Editing a minibinder against a DUF3006 family protein

The starting design was a minibinder of 67 residues whose three helices and connecting loops lay against a helix and the neighbouring strands of its target, a DUF3006 family protein from Halocatena. All structures and effects on binding described here were computed by a structure prediction model, not measured in a laboratory.

Target sequence: MTEYRVSFDAIEDEVAKLILYKDGEFQEHLRYRIEELPDGAERNHLGGDFRPEFDDEGTITALHYDEELSERKREEAKEGVKRFKEKLEDS

Starting design: QVDFDTAEGRERVVKILRALAKKKEGNPTIFSLLTDLANLVASIEGPEFAGDLQELYDELMRKVAAN

Structure prediction before any mutation:
């Protein structure tokens, strides 16, 4: 079964920059004006992850915020940063 | 100039780190650090850790310059 994930990577000049992944692999950069974000996504979700909903033409119609995935990925990043810092200090 | 706030910037940094690691294959410690940082940066999404990544990058580059 194909799995899609969208990450909210940045906001520049009121344009939200998102990234679509398919089965863990980069697929596409997505750009929306903040006021035109798909249903379910907001400015305060910056840095978070979503499960996208598509119409029949493959257009994203909604972004369902995944709080558990977002927190898990955030904790993984935090631990990775910590481990690398320790390695660098010991070298 | 490196930019950890955007996906494009992080992707560019990963390429820089991996290219430098290839040049430093003769120094196992430096090679390992460059490879590990590249993998860490590639795994991180969003801008939350940009400051931490910048500090780690700067410190590693100083160590690379010293060797």
């Amino acid at each position: 079964m194909t799995e899609y994930r969208v990450s909210f990577d940045a906001i520049e000049d009121e344009v939200a920059k998102l990234i679509l992944y398919k089965d863990g692999e980069f697929q596409e950069h997505l750009r929306y004006r903040i006021e035109e974000l798909p249903d379910g996504a907001e400015r305060n979700h910056l840095g978070g992850d979503f499960r996208p909903e598509f119409d029949d033409e493959g257009t994203i119609t909604a972004l369902h915020y995944d709080e558990e995935l977002s927190e898990r990925k955030r904790e993984e990043a935090k631990e990775g940063v910590k481990r690398f810092k320790e390695k660098l200090e010991d070298s | 100039q490196v930019d950890f706030d955007t996906a494009e910037g992080r992707e560019r940094v990963v390429k820089i780190l991996r290219a430098l690691a290839k040049k430093k294959e003769g120094n196992p410690t430096i090679f390992s650090l460059l490879t590990d940082l590249a993998n860490l940066v590639a795994s991180i999404e969003g801008p939350e850790f940009a400051g931490d990544l910048q500090e780690l990058y700067d410190e590693l580059m100083r160590k690379v310059a010293a060797n």

Along the target helix, the binder's Leu33, Leu37, Leu40 and Leu56 gathered around target Phe84, while its Phe49 rested against target Arg74, Ala77 and Lys78. Salt bridges flanked this patch, joining binder Asp36 to target Lys87 and binder Glu48 to target Arg74. On the strands, target Asp9 paired with binder Arg10 and formed hydrogen bonds with the binder backbone at Ala7 and Gly46.

Round 1 combined Glu8Lys, in the binder's first helix, with Ile44Met, in the loop after its second. The predicted effect was positive, and both edits were kept. Glu8 had sat near the like charge of target Asp9, whereas lysine leaned on target His29, although it approached another like charge in target Arg31. Met44 touched target Ala77 as isoleucine had, and binder Glu45 gained a salt bridge to target Lys73. Relief of repulsion near Asp9 was a plausible cause, but neither edit could be credited alone.

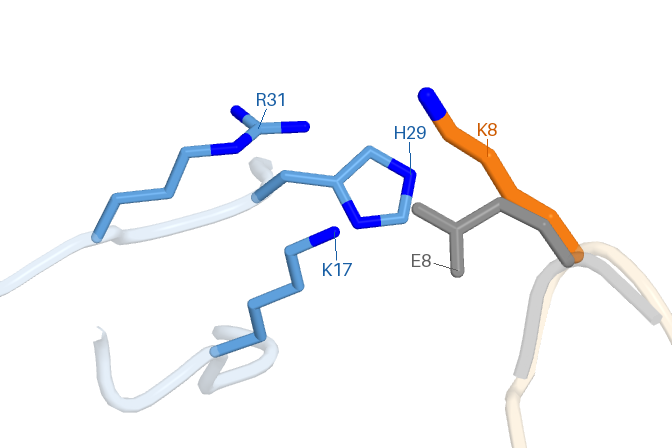
Glu8Lys is shown with the old side chain in gray, the new one in orange, and target Lys17, His29 and Arg31 in blue. The close-ups each come from a single predicted structure, whose polar contacts are dashed; only those that persist from model to model count as bonds in the text.

Round 2 tried Leu37Arg in the second helix, which ranked far lower than the best design so far and was dropped. Leucine had rested on target Phe84, and with arginine the binder could not be placed reliably. Burying a charge in this hydrophobic cluster was probably too costly.

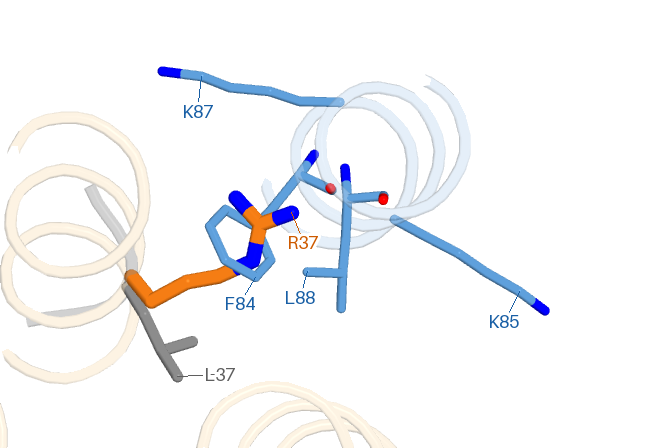
Leu37Arg is laid onto the earlier design's pose, beside target Phe84, Lys85, Lys87 and Leu88.

In round 3, Asp36Ser in the same helix was predicted to leave binding about the same and was not adopted. Serine kept the contact with target Phe84 and replaced the salt bridge to target Lys87 with a hydrogen bond and packing. A small polar group apparently served as well as a negative charge.

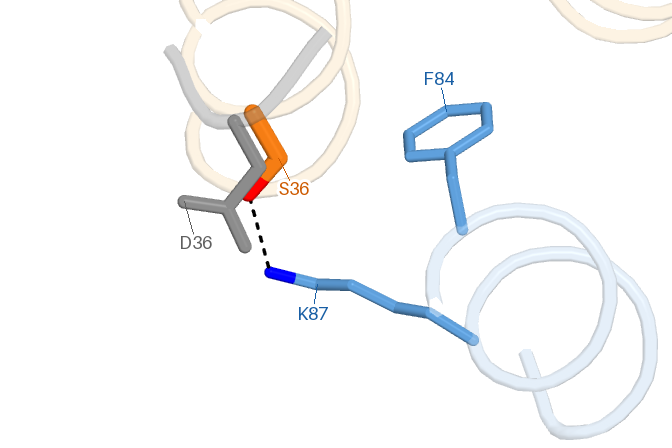
Asp36Ser appears with target Phe84 and Lys87.

Round 4 paired Leu33Val in the second helix with Glu48Gln in the following loop. The pair was expected to hurt and was discarded. Leucine had reached target Phe84, Lys87 and Leu88, but the shorter valine reached only Phe84. Glutamine held target Arg74 through a hydrogen bond instead of a salt bridge. The contact of binder Lys8 with target His29 and the bridge from binder Glu45 to target Lys73 also disappeared. Reduced packing, weaker charge pairing or both could have been responsible.

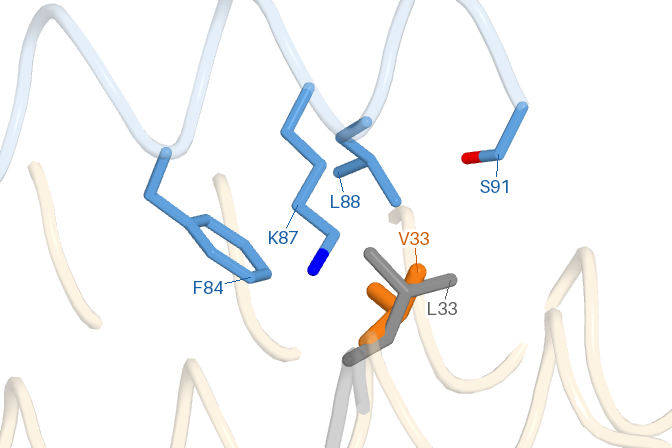
Leu33Val is drawn with target Phe84, Lys87, Leu88 and Ser91.

Round 5 placed Leu56Phe in the third helix. It ranked about level with the best design so far, so leucine stayed. The ring added target Val81 and Leu88 to the existing contacts with Phe84 and Lys85, but binder Phe49 lost touch with target Arg74, as did binder Leu60 with target Leu88. The local gains may have been offset by these losses.

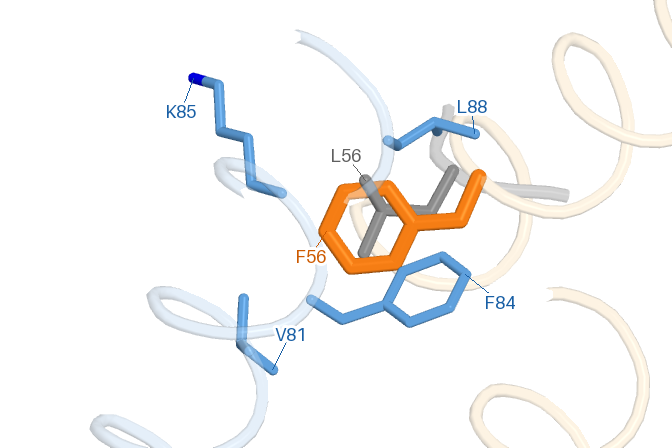
Leu56Phe is shown among target Val81, Phe84, Lys85 and Leu88.

Round 6 introduced Glu48Tyr in the loop and Leu60Trp in the third helix. Together they were predicted to impair binding severely, and neither was retained. Glu48 had paired with target Arg74 and Leu60 had touched target Leu88, but the variant had no dependable arrangement on the target. Loss of the salt bridge and crowding by the large rings were both possible explanations.

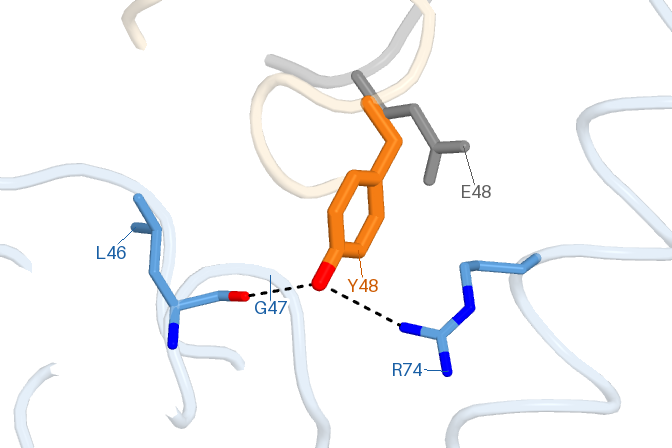
Glu48Tyr appears near target Leu46, Gly47 and Arg74.

In round 7, Glu59Ile in the third helix had an essentially neutral predicted effect and was set aside. Both side chains lay against target Leu88, suggesting that the hydrocarbon portion of glutamate already supplied what this contact needed.

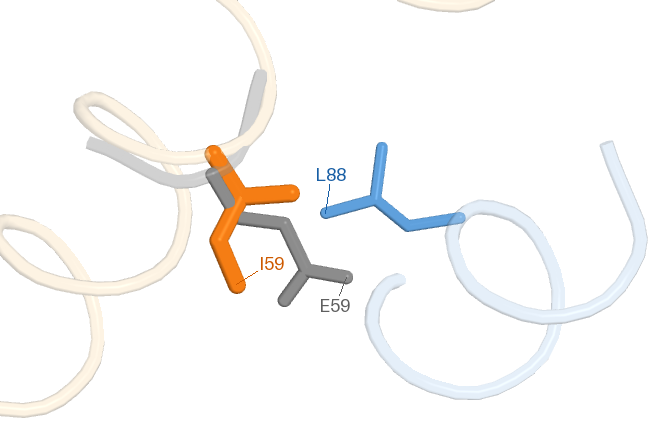
Glu59Ile is drawn beside target Leu88.

Round 8 made the edit Thr6Asn, in the loop before the first helix. It was predicted to improve binding and was carried forward. Like threonine, asparagine only grazed target Asp9, Ala10 and Glu12. Elsewhere, the backbone hydrogen bond from binder Gly46 to target Asp9, seen in the starting design, was regained, while binder Glu45 let go of target Lys73. Asparagine may have suited the loop's shape, but its own contacts did not explain the gain.

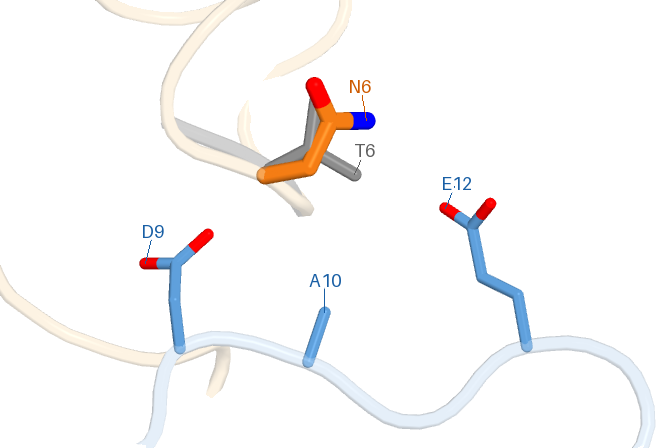
Thr6Asn is shown with target Asp9, Ala10 and Glu12.

Round 9 joined the loop edit Gly46Leu to Leu56Trp in the third helix. The predicted effect was strongly negative, and the pair was rejected. Binder Gly46 had bonded to target Asp9, and binder Leu56 had covered target Phe84 and Lys85, but now no trustworthy placement emerged. Glycine permits backbone shapes and close approaches that leucine does not, and tryptophan might have overfilled a site that accepted phenylalanine. Either could have disrupted the fit.

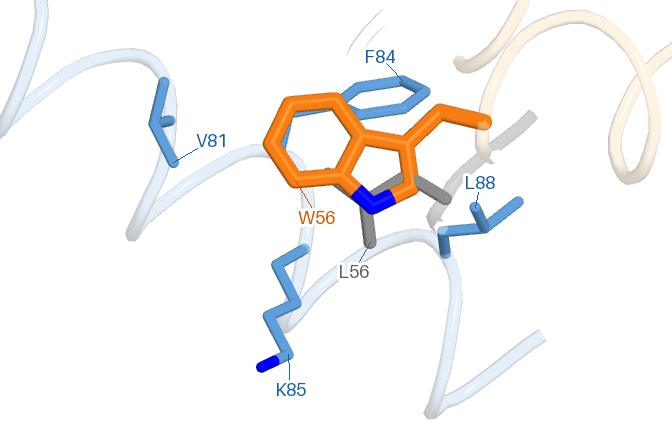
Leu56Trp appears with target Val81, Phe84, Lys85 and Leu88.

Round 10 tested Leu37Val with Glu48Gln. This variant ranked much lower and was abandoned. Valine still touched target Phe84, but glutamine left target Arg74 and merely brushed target Gly47. A new salt bridge between binder Asp52 and target Lys85 evidently did not compensate. As in round 4, the cost of shortening a leucine could not be separated from that of neutralizing binder Glu48.

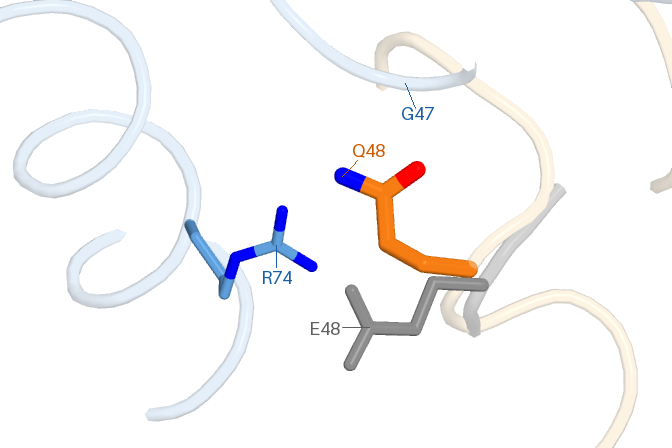
Glu48Gln is drawn with target Gly47 and Arg74.

Round 11 changed the binder's sixth position through Asn6Leu, which was expected to hurt greatly, so asparagine remained. Its light contacts with target Asp9, Ala10 and Glu12 gave way to no lasting contact. Binder Ala7 also lost its backbone hydrogen bond to target Asp9, and binder Asp52 came away from target Val81. A hydrophobic side chain beside this acidic patch probably unsettled the start of the first helix, illustrating how a residue with little direct contact can matter through its neighbours.

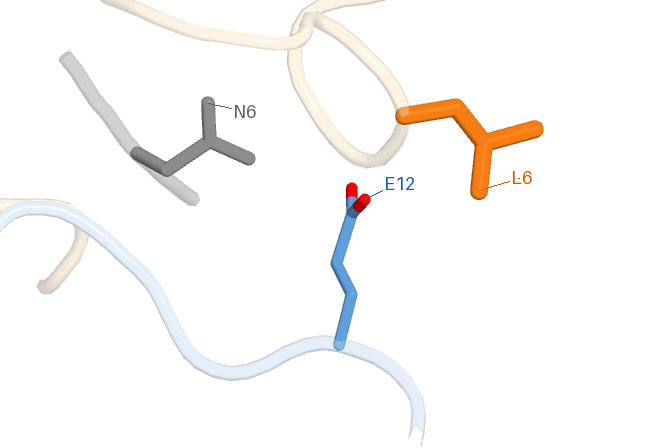
Asn6Leu is shown near target Glu12, with the old binder laid onto the new pose.

In round 12, Arg62Lys in the third helix left the ranking about where it was and was not kept. Neither side chain engaged the target consistently. Binder Glu59 lost its contact with target Leu88, apparently at little cost.

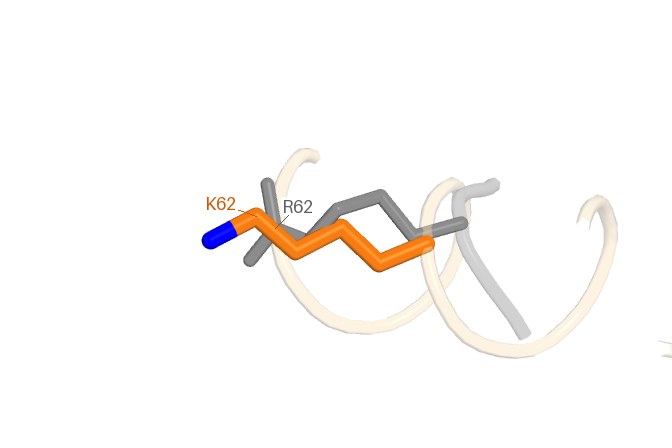
Arg62Lys has no target residue close enough to be drawn.

Round 13 put Asp5Lys into the loop before the first helix. The edit was expected to help, and the variant became the best design so far. Both residues only skimmed target Asp9 and Ala10, but binder Glu45 gained a hydrogen bond to target Ser7 and packing against target Tyr21. Because charges act at a distance, exchanging a negative charge for a positive one near target Asp9 may have been favourable even without a salt bridge.

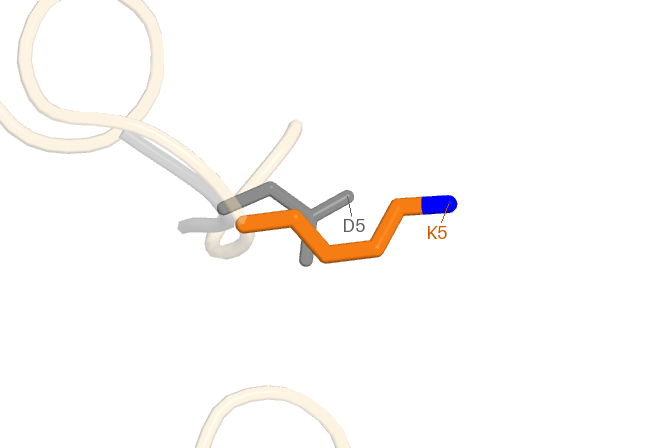
Asp5Lys is shown with no target residue near enough to include.

Round 14 combined Thr29Ile in the second helix with the reversion Met44Ile. The design ranked lower, and both edits were dropped. Binder position 29 remained at the fringe of target Ser91, and position 44 still met target Ala77. However, binder Glu45 lost its packing against target Tyr21, and binder Gly46 lost its bond to target Asp9. These losses next to position 44 suggested that methionine supported the loop better than branched isoleucine, though Thr29Ile could also have contributed.

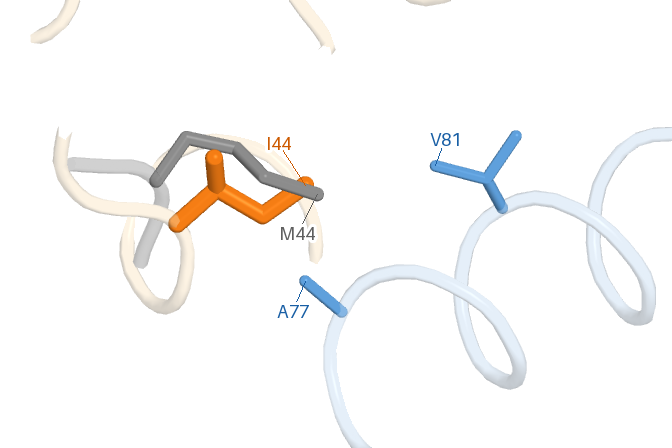
Met44Ile appears beside target Ala77 and Val81.

For Lys15Arg, made in the first helix in round 15, little change in binding was predicted, and lysine was retained. The exchange preserved the charge at a position where neither residue made sustained contact with the target.

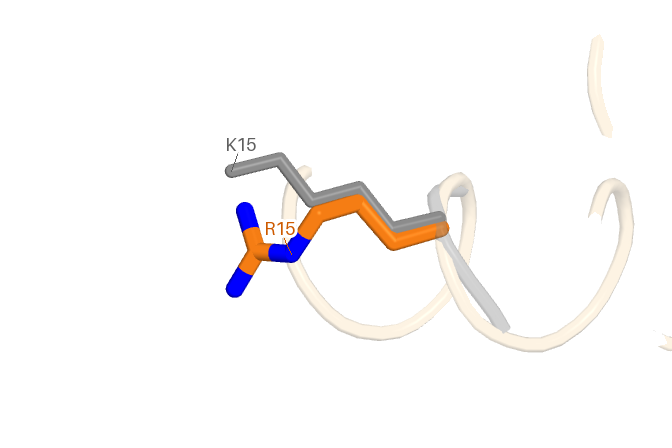
Lys15Arg is drawn without target residues, as none lies close enough.

Round 16 altered adjacent loop residues through Glu45Ile and Gly46Asn. They were predicted to impair binding greatly and were discarded. Glutamate had formed a salt bridge with target Arg5 and hydrogen bonds with target Ser7 and Tyr21, whereas isoleucine kept only packing against Tyr21. Asparagine lost glycine's backbone bond to target Asp9 and scarcely reached target Gly47 and Arg74, while binder Pro47 gained contact with that target glycine. Dismantling the loop's polar network was the likely cause, although each edit's share was unknown.

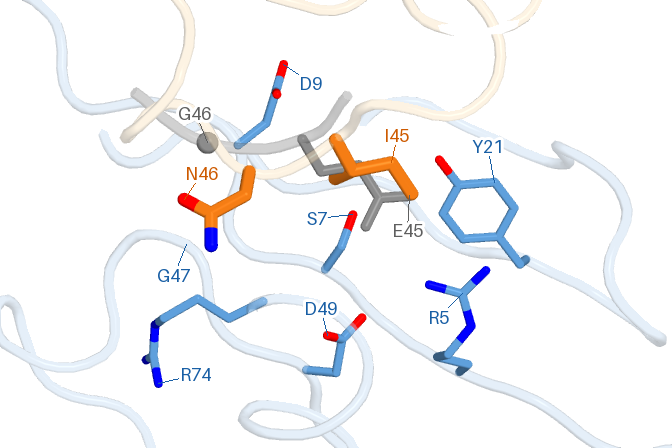
Glu45Ile and Gly46Asn are shown with target Arg5, Ser7, Asp9, Tyr21, Gly47, Asp49 and Arg74.

Round 17 tried Glu45Gln alone. Its predicted effect was roughly neutral, and glutamate stayed. Glutamine gave up the salt bridge and the contacts with target Ser7 and Tyr21, but formed hydrogen bonds with target Arg5, Asp49, Lys73 and the backbone of Gly47. These bonds, along with removal of a like charge near Asp49, seemed to balance the losses.

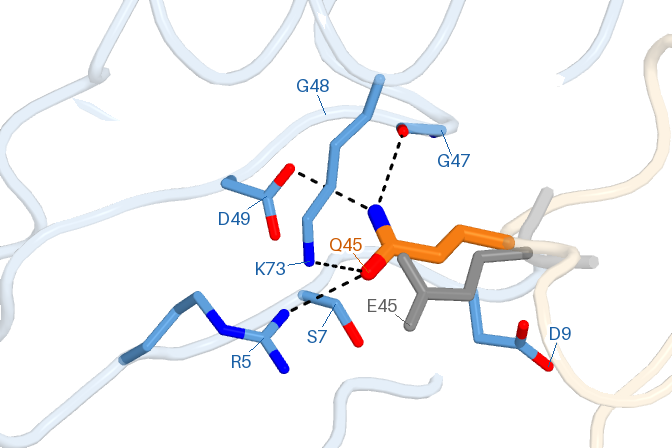
Glu45Gln appears with target Arg5, Ser7, Asp9, Gly47, Gly48, Asp49 and Lys73.

The best design overall came from round 13 and carried Asp5Lys, Thr6Asn, Glu8Lys and Ile44Met. It ranked far higher than the starting design, and its confidently predicted interface included a hydrogen bond from binder Asn6 to target Glu12.

Final design: QVDFKNAKGRERVVKILRALAKKKEGNPTIFSLLTDLANLVASMEGPEFAGDLQELYDELMRKVAAN

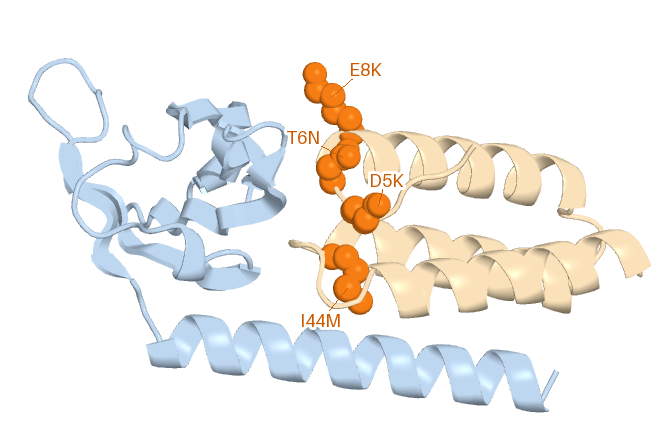
The whole final complex is shown with the target in pale blue, the binder in pale orange, and the side chains that differ from the start as orange spheres.

Against the target helix, the predictions favoured a hydrophobic binder face, with leucines at 33, 37, 40 and 56 around target Phe84, supported by binder Phe49 and Leu60. At its borders, binder position 36 could meet target Lys87 with aspartate or serine. Every variant that removed binder Glu48, the partner of target Arg74, ranked lower, though each carried a second edit. Extra hydrophobicity or bulk from Glu59Ile or Leu56Phe brought no clear gain.

Against the strands, the predictions favoured lysines at binder positions 5 and 8 and asparagine at 6, with binder Arg10 and the backbones of Ala7 and Gly46 holding target Asp9. The preferred binder loop had methionine at 44, a hydrogen-bonding glutamate or glutamine at 45, and glycine at 46, although the evidence for positions 8, 44 and 46 came only from paired edits. Paired edits also cautioned against shortening the leucines at 33 and 37 or placing tryptophan at 56 or 60. The clearest things to avoid were a charged arginine at binder position 37, within the hydrophobic cluster, and a hydrophobic leucine at position 6, beside the target's acidic patch.